Biochemist: The target is the Activator of Hsp90 ATPase homologue 1/2-like C-terminal domain-containing protein from Hyphomicrobiales.

Target sequence: MTRTLNAPRALVWKAWTEPEHIVRWWGPRNYTTKIIKQDVRVGGEWRYQQETPEGDAYVFIGKFLEVVEPEKLVNTFGVEGMFEDKTLVETHTFEERDGKTFYRSISRFDTIEERDGMVASGMEGGARESMDKLEELLADLQQA

Starting nanobody, numbered sequentially along the chain: EVQLVESGGGLVQAGGSLRLSCVASGIGADVKKMAWYRQPPGNERDWVATIFNDLLFYADSVKGRFTVSRDNAKNTLYLQMNSLEPEDTATYYCWDIRKPIWGQGTLVTVSS

The two are predicted to dock like this:
Amino acid sequence: MTRTLNAPRALVWKAWTEPEHIVRWWGPRNYTTKIIKQDVRVGGEWRYQQETPEGDAYVFIGKFLEVVEPEKLVNTFGVEGMFEDKTLVETHTFEERDGKTFYRSISRFDTIEERDGMVASGMEGGARESMDKLEELLADLQQA
Amino acid sequence: EVQLVESGGGLVQAGGSLRLSCVASGIGADVKKMAWYRQPPGNERDWVATIFNDLLFYADSVKGRFTVSRDNAKNTLYLQMNSLEPEDTATYYCWDIRKPIWGQGTLVTVSS
């Protein structure tokens, strides 16, 4: 996935790493996100709870594998109770161009079953809505 | 509040079979989005298998030997364990993915 974000890279990095920002953009629009852990360092854990409009609560979990502020973040991604012996790895890169940020993400699955499970859970659609919310958040933060 | 009760554990010889049950009870209980975990003696809990609506997923260590099924009318989740190995010795737990609730577990001992 790629997206040009209308914000300096330092602000985009804060939006990705600071809990008070993550709760505002991470997840589909009708979902509520709570940050349980956000330890942004190599080997650090992240853990977010997301409540659906129907009242179900899912816990998303992972670890940071690489943290190169402000240009690169690599983390594992999982759902508590699903695929816990499998590794989904997300690579996020941020490149500043003309005062804006070129964002790229790559997801790598260990197996076809993981990919099919993630598709079946509907998580791909939520990623687009999250990025739309991120753009709104970045605009708000710059209007101070 | 939903409650989970595991049963069906016991002592079995290597190569044998065992079927575990997990009964979900309480208002609104169902077994649609469930996982099995196991905790070997002296170790942390390991994920074993998941049923998510109609989808089934298994840890590599049990794939082809273990089968998850359910009976929605009884709110019961099953784990059929075949070709058991001593490494399968553990306390087995069911888990509702939507709610962080553990039961007491049921002990499975596989003798060599």

Structural biologist: All the structures and binding effects here are inferred by computation, not observed.

Biochemist: The first mutant changes the binder's alanine 35 to phenylalanine, threonine 50 to tryptophan, phenylalanine 57 to leucine and arginine 98 to valine. On the target, Ala35 and Thr50 meet Gly81, Phe57 meets Phe83, and Arg98 lies against Asp56 and Tyr58. Does this strengthen or weaken the complex?

Structural biologist: It is predicted to weaken it, and no reliable pose emerges. Large rings may crowd target Gly81, but the changes cannot be separated.

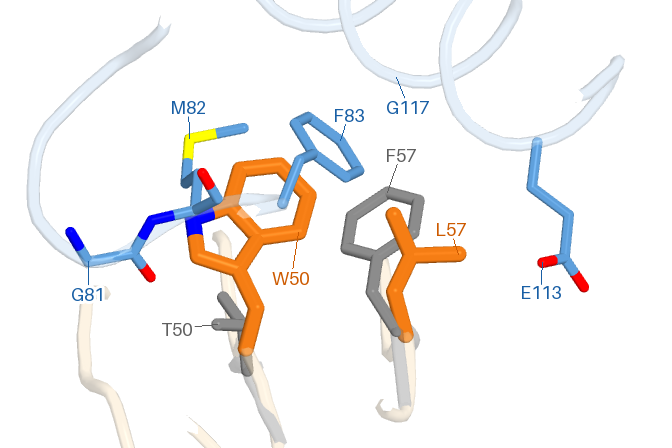
Threonine 50 to tryptophan and phenylalanine 57 to leucine, overlaid on the earlier pose near target Gly81 and Phe83, with old side chains gray, new ones orange and target residues blue. Only one of the repeated predictions is pictured each time, with dashes for its possible hydrogen bonds; the discussion ignores those that don't recur across predictions.

Biochemist: Take threonine 50 to methionine, phenylalanine 52 to tyrosine, leucine 55 to phenylalanine and alanine 59 to histidine, all in CDR2. The originals respectively meet target Gly81 and Met82 and graze Ala120 and Asp85. What is the expected effect?

Structural biologist: Diminished binding is expected. The placement is too uncertain to show which change matters.

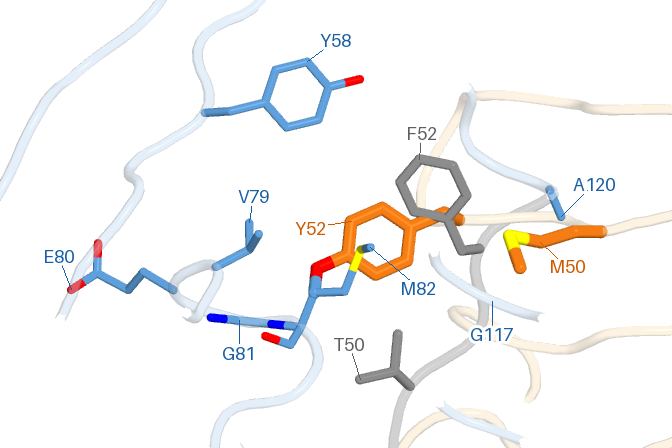
Phenylalanine 52 to tyrosine and threonine 50 to methionine, near target Tyr58, Gly81 and Met82.

Biochemist: Threonine 50 hydrogen-bonds to the backbone of target Gly81. Does threonine 50 to asparagine alone enhance affinity?

Structural biologist: Yes, predicted affinity rises greatly, and this becomes the incumbent. Asn50 rests against target Gly81 and Met82 and hydrogen-bonds to the Phe83 backbone. The binder's Trp47 also gains contact with target Met82, and its Phe52 with target Tyr58. The compact amide probably seats this loop more snugly.

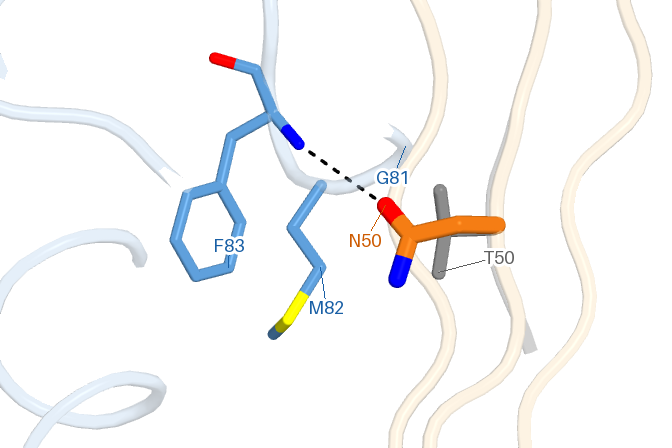
Threonine 50 to asparagine, beside target Gly81, Met82 and Phe83.

Biochemist: Now asparagine 50 to arginine, phenylalanine 52 to leucine, leucine 55 to proline and arginine 98 to tyrosine. Besides the contacts of Asn50 and Arg98, this involves Phe52 against target Tyr58, Met82, Ser121 and Met123, and Leu55 against Gly117 and Ala120. Stronger or weaker?

Structural biologist: Much weaker in the prediction, with no dependable pose. Arginine may be too large for its place, and proline may distort CDR2, but neither is isolated.

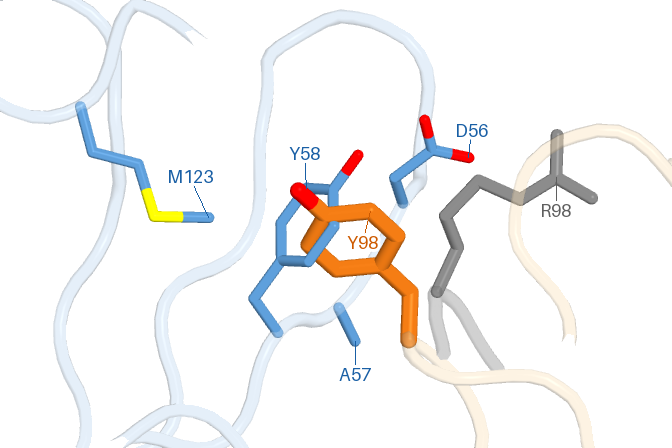
Arginine 98 to tyrosine, overlaid on the earlier pose near target Asp56, Ala57 and Tyr58.

Biochemist: What should asparagine 50 to glycine do, given that the side chain lies along target Gly81 to Phe83?

Structural biologist: It is expected to diminish binding. Glycine only brushes target Gly81 and Met82, the hydrogen bond goes, and binder Phe52 leaves target Tyr58. Binder residues 55 and 57 pick up contacts, but these apparently cannot make up for the empty space.

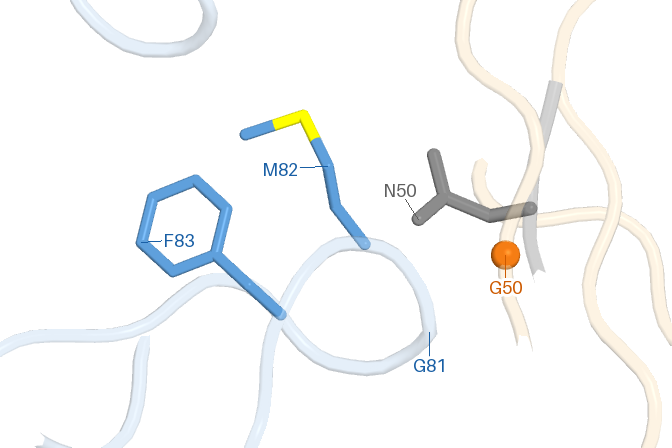
Asparagine 50 to glycine, beside target Gly81, Met82 and Phe83.

Biochemist: Phenylalanine 52 spans target Tyr58, Met82, Ser121 and Met123. Does phenylalanine 52 to methionine improve on the incumbent?

Structural biologist: No, predicted affinity falls. Methionine keeps only target Met82 and Ser121, and binder Trp95 loses its contact with target Gly81. A flexible chain seems to cover this patch less well than a broad ring.

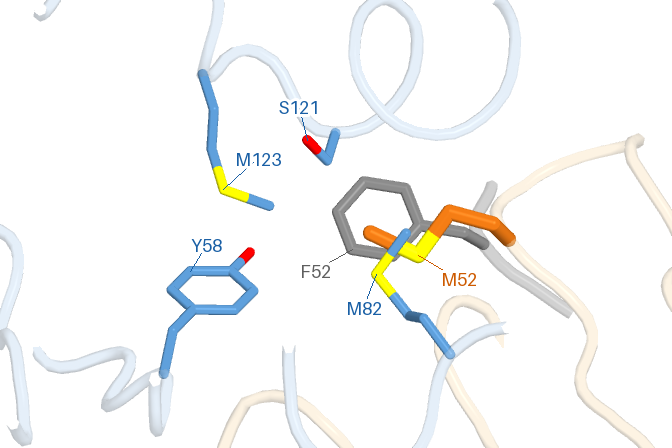
Phenylalanine 52 to methionine, among target Tyr58, Met82, Ser121 and Met123.

Biochemist: Consider lysine 33 to histidine, asparagine 53 to aspartate, phenylalanine 57 to leucine and arginine 98 to lysine. Lys33, in CDR1, hydrogen-bonds to target Tyr58, and Asn53 has no lasting partner. Phe57 touches target Phe83 and Gly117, while Arg98 covers target Asp56 and Tyr58 and pairs backbones with Ala57. Is the complex strengthened?

Structural biologist: It is modelled as weakened. His33 and Lys98 preserve the old contacts, Asp53 stays uninvolved, and Leu57 trades target Gly117 for Glu113. However, binder Asn50 loses target Gly81 and its Phe83 hydrogen bond, and Trp47 loses target Met82. That loosening may be the cost, though its source is unclear.

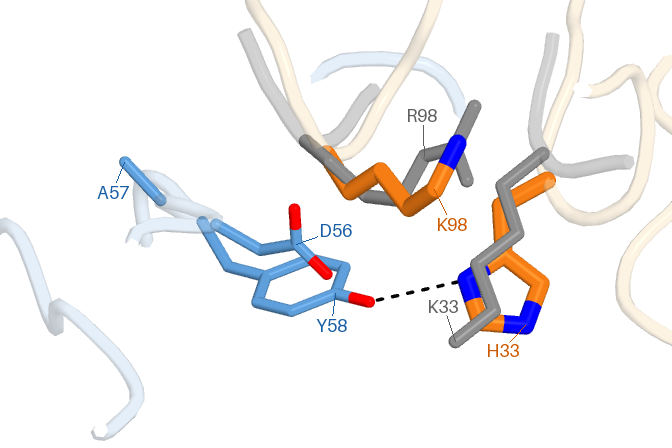
Arginine 98 to lysine and lysine 33 to histidine, near target Asp56, Ala57 and Tyr58.

Biochemist: What do you expect from phenylalanine 52 to tryptophan, leucine 55 to aspartate, phenylalanine 57 to leucine and tyrosine 58 to leucine? The first three positions line the target's Met82, Phe83 and the helix around Ala120, while binder Tyr58 grazes target Asp85.

Structural biologist: I expect sharply diminished binding, and the nanobody finds no convincing placement. Aspartate's charge may suit the Gly117 and Ala120 surface poorly, but that is conjecture.

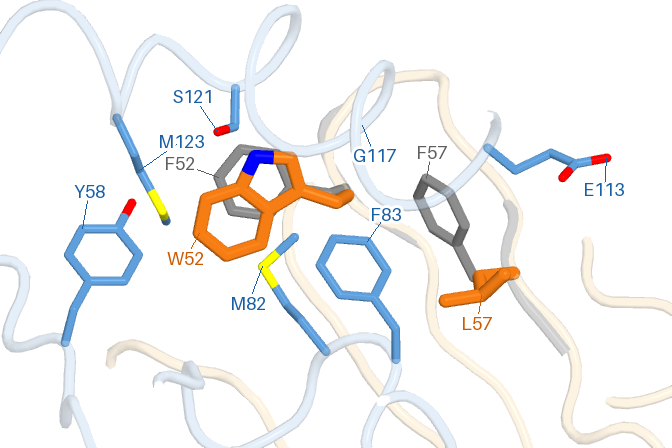
Phenylalanine 52 to tryptophan and phenylalanine 57 to leucine, overlaid on the earlier pose near target Met82, Phe83 and Ser121.

Biochemist: Proline 100, in CDR3, just reaches target Ala57. Does proline 100 to glycine raise affinity?

Structural biologist: No, predicted affinity is comparable, so the incumbent stays. Glycine makes no persistent contact, suggesting proline contributes little here. Binder Asn50 also loses its hydrogen bond to target Phe83, so that bond alone may not explain asparagine's advantage.

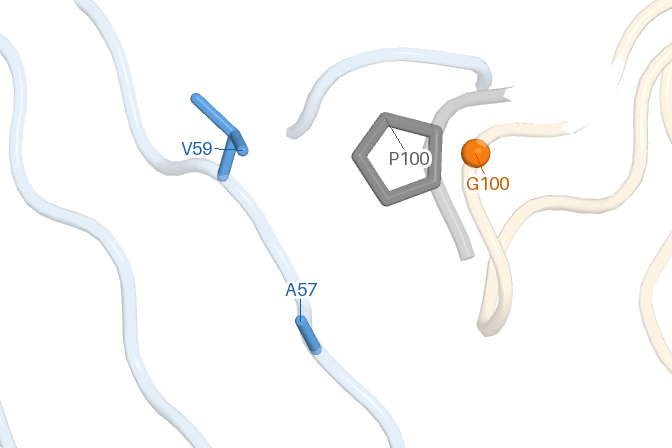
Proline 100 to glycine, near target Ala57 and Val59.

Biochemist: Next come asparagine 50 to glutamine, phenylalanine 57 to proline, isoleucine 97 to arginine and arginine 98 to tyrosine. Ile97 sits against target Tyr58 and Gly81, and the others meet the Gly81 to Phe83 loop, Gly117 and Asp56 to Tyr58. Which way does the complex go?

Structural biologist: It is predicted to weaken greatly, with no trustworthy pose. Disturbing both CDR2 and CDR3 could remove too much support at once.

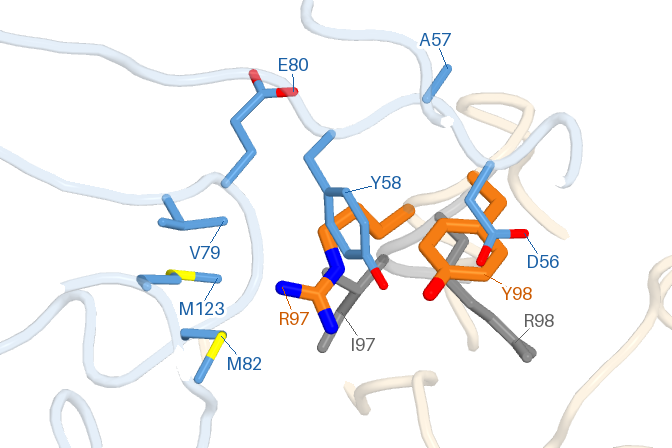
Isoleucine 97 to arginine and arginine 98 to tyrosine, overlaid on the earlier pose near target Asp56, Tyr58 and Met82.

Biochemist: And the expected effect of asparagine 50 to leucine alone, against target Gly81, Met82 and Phe83?

Structural biologist: Binding is expected to drop steeply, and no pose is credible. Leucine resembles asparagine in size, but its forked tip is thicker than a flat amide and cannot hydrogen-bond. It may fit badly so near the target's backbone.

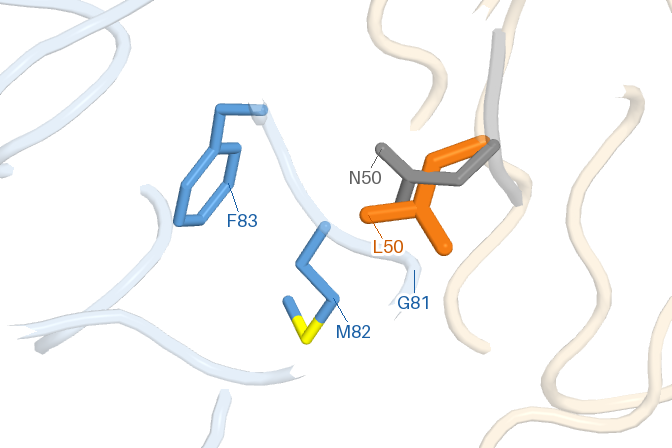
Asparagine 50 to leucine, overlaid on the earlier pose beside target Gly81, Met82 and Phe83.

Biochemist: Tryptophan 95, in CDR3, rests on target Glu80 and Gly81. Does tryptophan 95 to phenylalanine enhance affinity?

Structural biologist: Yes, predicted affinity improves, making this the incumbent. Phe95 keeps both contacts, and binder Pro100 settles against target Val59, though binder Lys99 loses a salt bridge to target Asp56. The smaller ring may let CDR3 sit more comfortably.

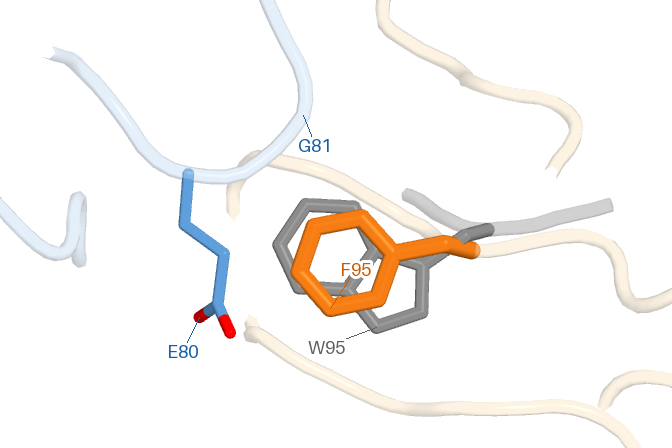
Tryptophan 95 to phenylalanine, beside target Glu80 and Gly81.

Biochemist: Take phenylalanine 52 to methionine, phenylalanine 57 to valine, tyrosine 58 to glutamine and alanine 59 to tyrosine. The phenylalanines cover target Met82, Phe83 and their surroundings, and the others skim target Asp85. Does the complex gain or lose strength?

Structural biologist: It loses a great deal in the prediction, and its arrangement is uncertain. Methionine 52 is already unfavorable alone, and shrinking residue 57 may remove further packing.

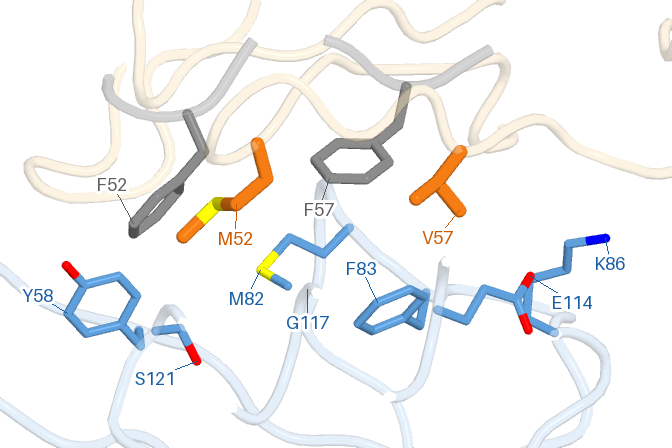
Phenylalanine 52 to methionine and phenylalanine 57 to valine, near target Met82, Phe83 and Ser121.

Biochemist: What is expected of phenylalanine 52 to glutamate, where the ring meets target Tyr58, Met82, Ser121 and Met123?

Structural biologist: Diminished binding is expected. Glutamate only skims target Met82 and Ser121, and binder Leu55 leaves target Ala120. Binder Phe57 gains target Glu113 and Ile97 gains target Met82, but a carboxylate probably suits this largely nonpolar patch poorly.

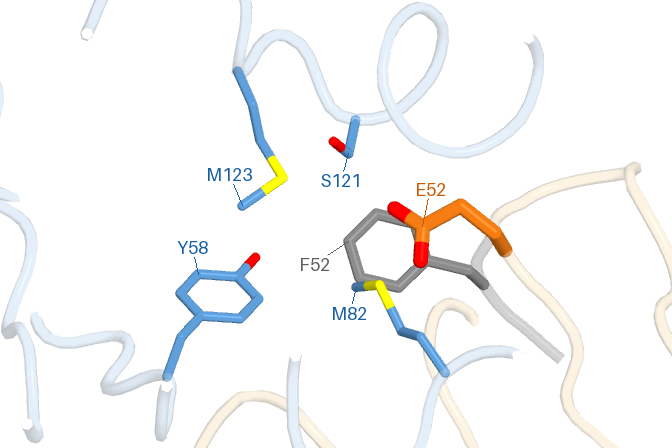
Phenylalanine 52 to glutamate, among target Tyr58, Met82, Ser121 and Met123.

Biochemist: Now phenylalanine 52 to valine, phenylalanine 57 to leucine, phenylalanine 95 to tyrosine and arginine 98 to tyrosine. The originals touch target Met82, Phe83, Gly81 and Asp56 respectively, among others. Is affinity above the incumbent's?

Structural biologist: No, predicted affinity is far lower, without a settled pose. Losing the ring at 52 plausibly contributes, although the other changes could too.

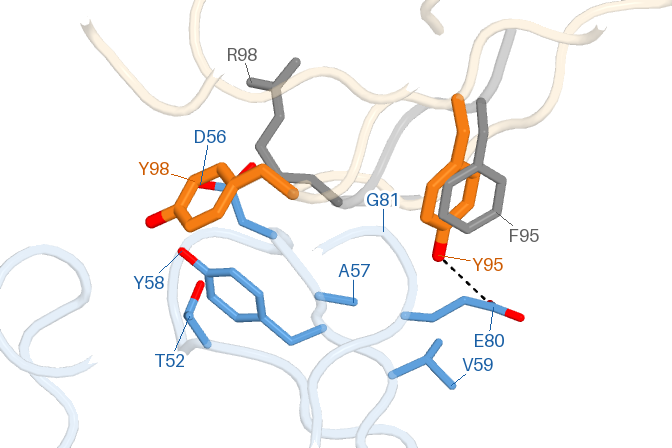
Arginine 98 to tyrosine and phenylalanine 95 to tyrosine, near target Asp56, Tyr58, Glu80 and Gly81.

Biochemist: The binder's own Tyr58 only brushes target Asp85. Does tyrosine 58 to isoleucine strengthen or weaken the complex?

Structural biologist: Neither, by prediction, and it is not carried forward. Isoleucine makes the same glancing contact, so this side chain probably contributes little.

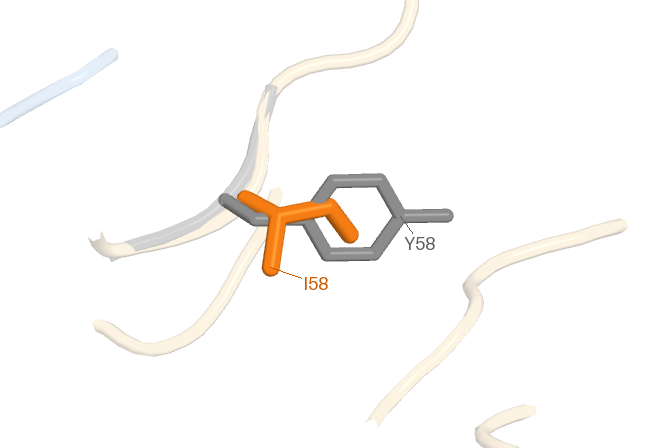
Tyrosine 58 to isoleucine in the binder, with no target residue close enough to be drawn.

Biochemist: Consider asparagine 50 to methionine, leucine 55 to methionine, phenylalanine 57 to tyrosine and arginine 98 to lysine. On the target, Asn50 meets Gly81 to Phe83, Leu55 meets Ala120, Phe57 meets Phe83 and Gly117, and Arg98 meets Asp56 to Tyr58. What effect do you expect?

Structural biologist: Enhanced binding is expected, and all four changes enter the incumbent. Met50 nestles against target Met82 and Phe83, while Met55 extends along Gly117, Ala120 and Ser121. Tyr57 touches target Phe83 and Glu113, and Lys98 keeps arginine's contacts. Binder Ile97 gains target Met82, while Asp60 loses a backbone hydrogen bond to target Asp85.

Unbranched methionine may bend into place at 50 where leucine cannot. Still, Met50 and Lys98 each appear in an earlier unfavorable mutant, so the credit belongs to the combination.

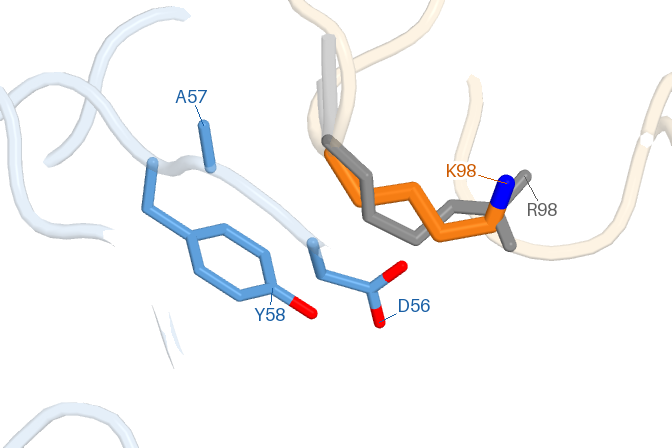
Arginine 98 to lysine, beside target Asp56, Ala57 and Tyr58.

Biochemist: Phenylalanine 52 now contacts target Tyr58, Met82 and Ser121. Does phenylalanine 52 to tryptophan give higher affinity?

Structural biologist: No, predicted affinity is comparable, and phenylalanine stays. Tryptophan keeps those contacts and adds target Met123, suggesting that a larger ring fits but offers no net benefit.

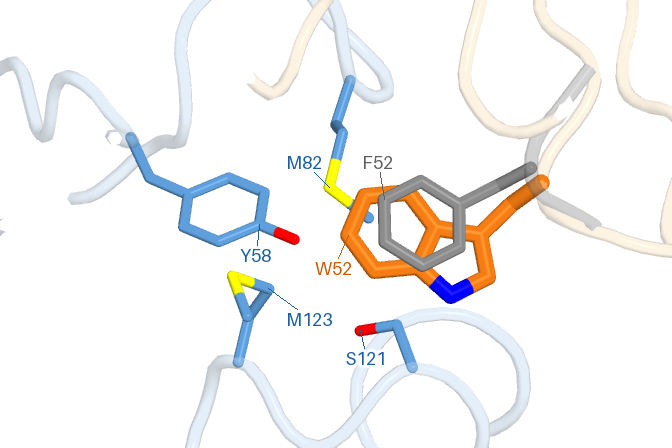
Phenylalanine 52 to tryptophan, among target Tyr58, Met82, Ser121 and Met123.

Biochemist: Which design is best overall?

Structural biologist: The one carrying Met50, Met55, Tyr57, Phe95 and Lys98. Its predicted binding is far better than the starting nanobody's, and its interface is modelled with confidence.

Final sequence: EVQLVESGGGLVQAGGSLRLSCVASGIGADVKKMAWYRQPPGNERDWVAMIFNDMLYYADSVKGRFTVSRDNAKNTLYLQMNSLEPEDTATYYCFDIKKPIWGQGTLVTVSS

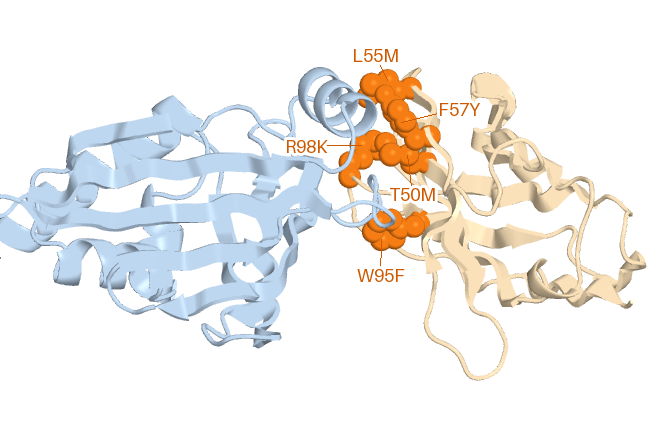
The final complex, with the target pale blue, the binder pale orange and side chains that differ from the start shown as orange spheres.

Biochemist: What does this target want from a binder?

Structural biologist: The predictions favor a close fit around the target's Glu80 to Lys86 loop. The binder's Ala35 and framework residues Tyr37 and Trp47 gather at target Gly81, with the latter two hydrogen-bonding to its backbone, and binder Asp60 forms a salt bridge with target Lys86. None of these is varied alone.

Along that loop, binder position 50 favors compact asparagine or, in the right company, flexible methionine. Position 52 favors an aromatic ring over target Tyr58 and Met82, and position 95 prefers phenylalanine to tryptophan.

On one flank, binder Met55 and Tyr57 cover the target's helix and Phe83. On the other, binder Lys33, Ile97 and Lys98 hold the strand around target Tyr58. These choices have support only as part of the whole, while binder positions 58 and 100 appear tolerant.

The predictions argue against glycine or leucine at 50, and methionine or glutamate at 52. They also counsel caution with simultaneous changes, since most such mutants lose a reliable pose.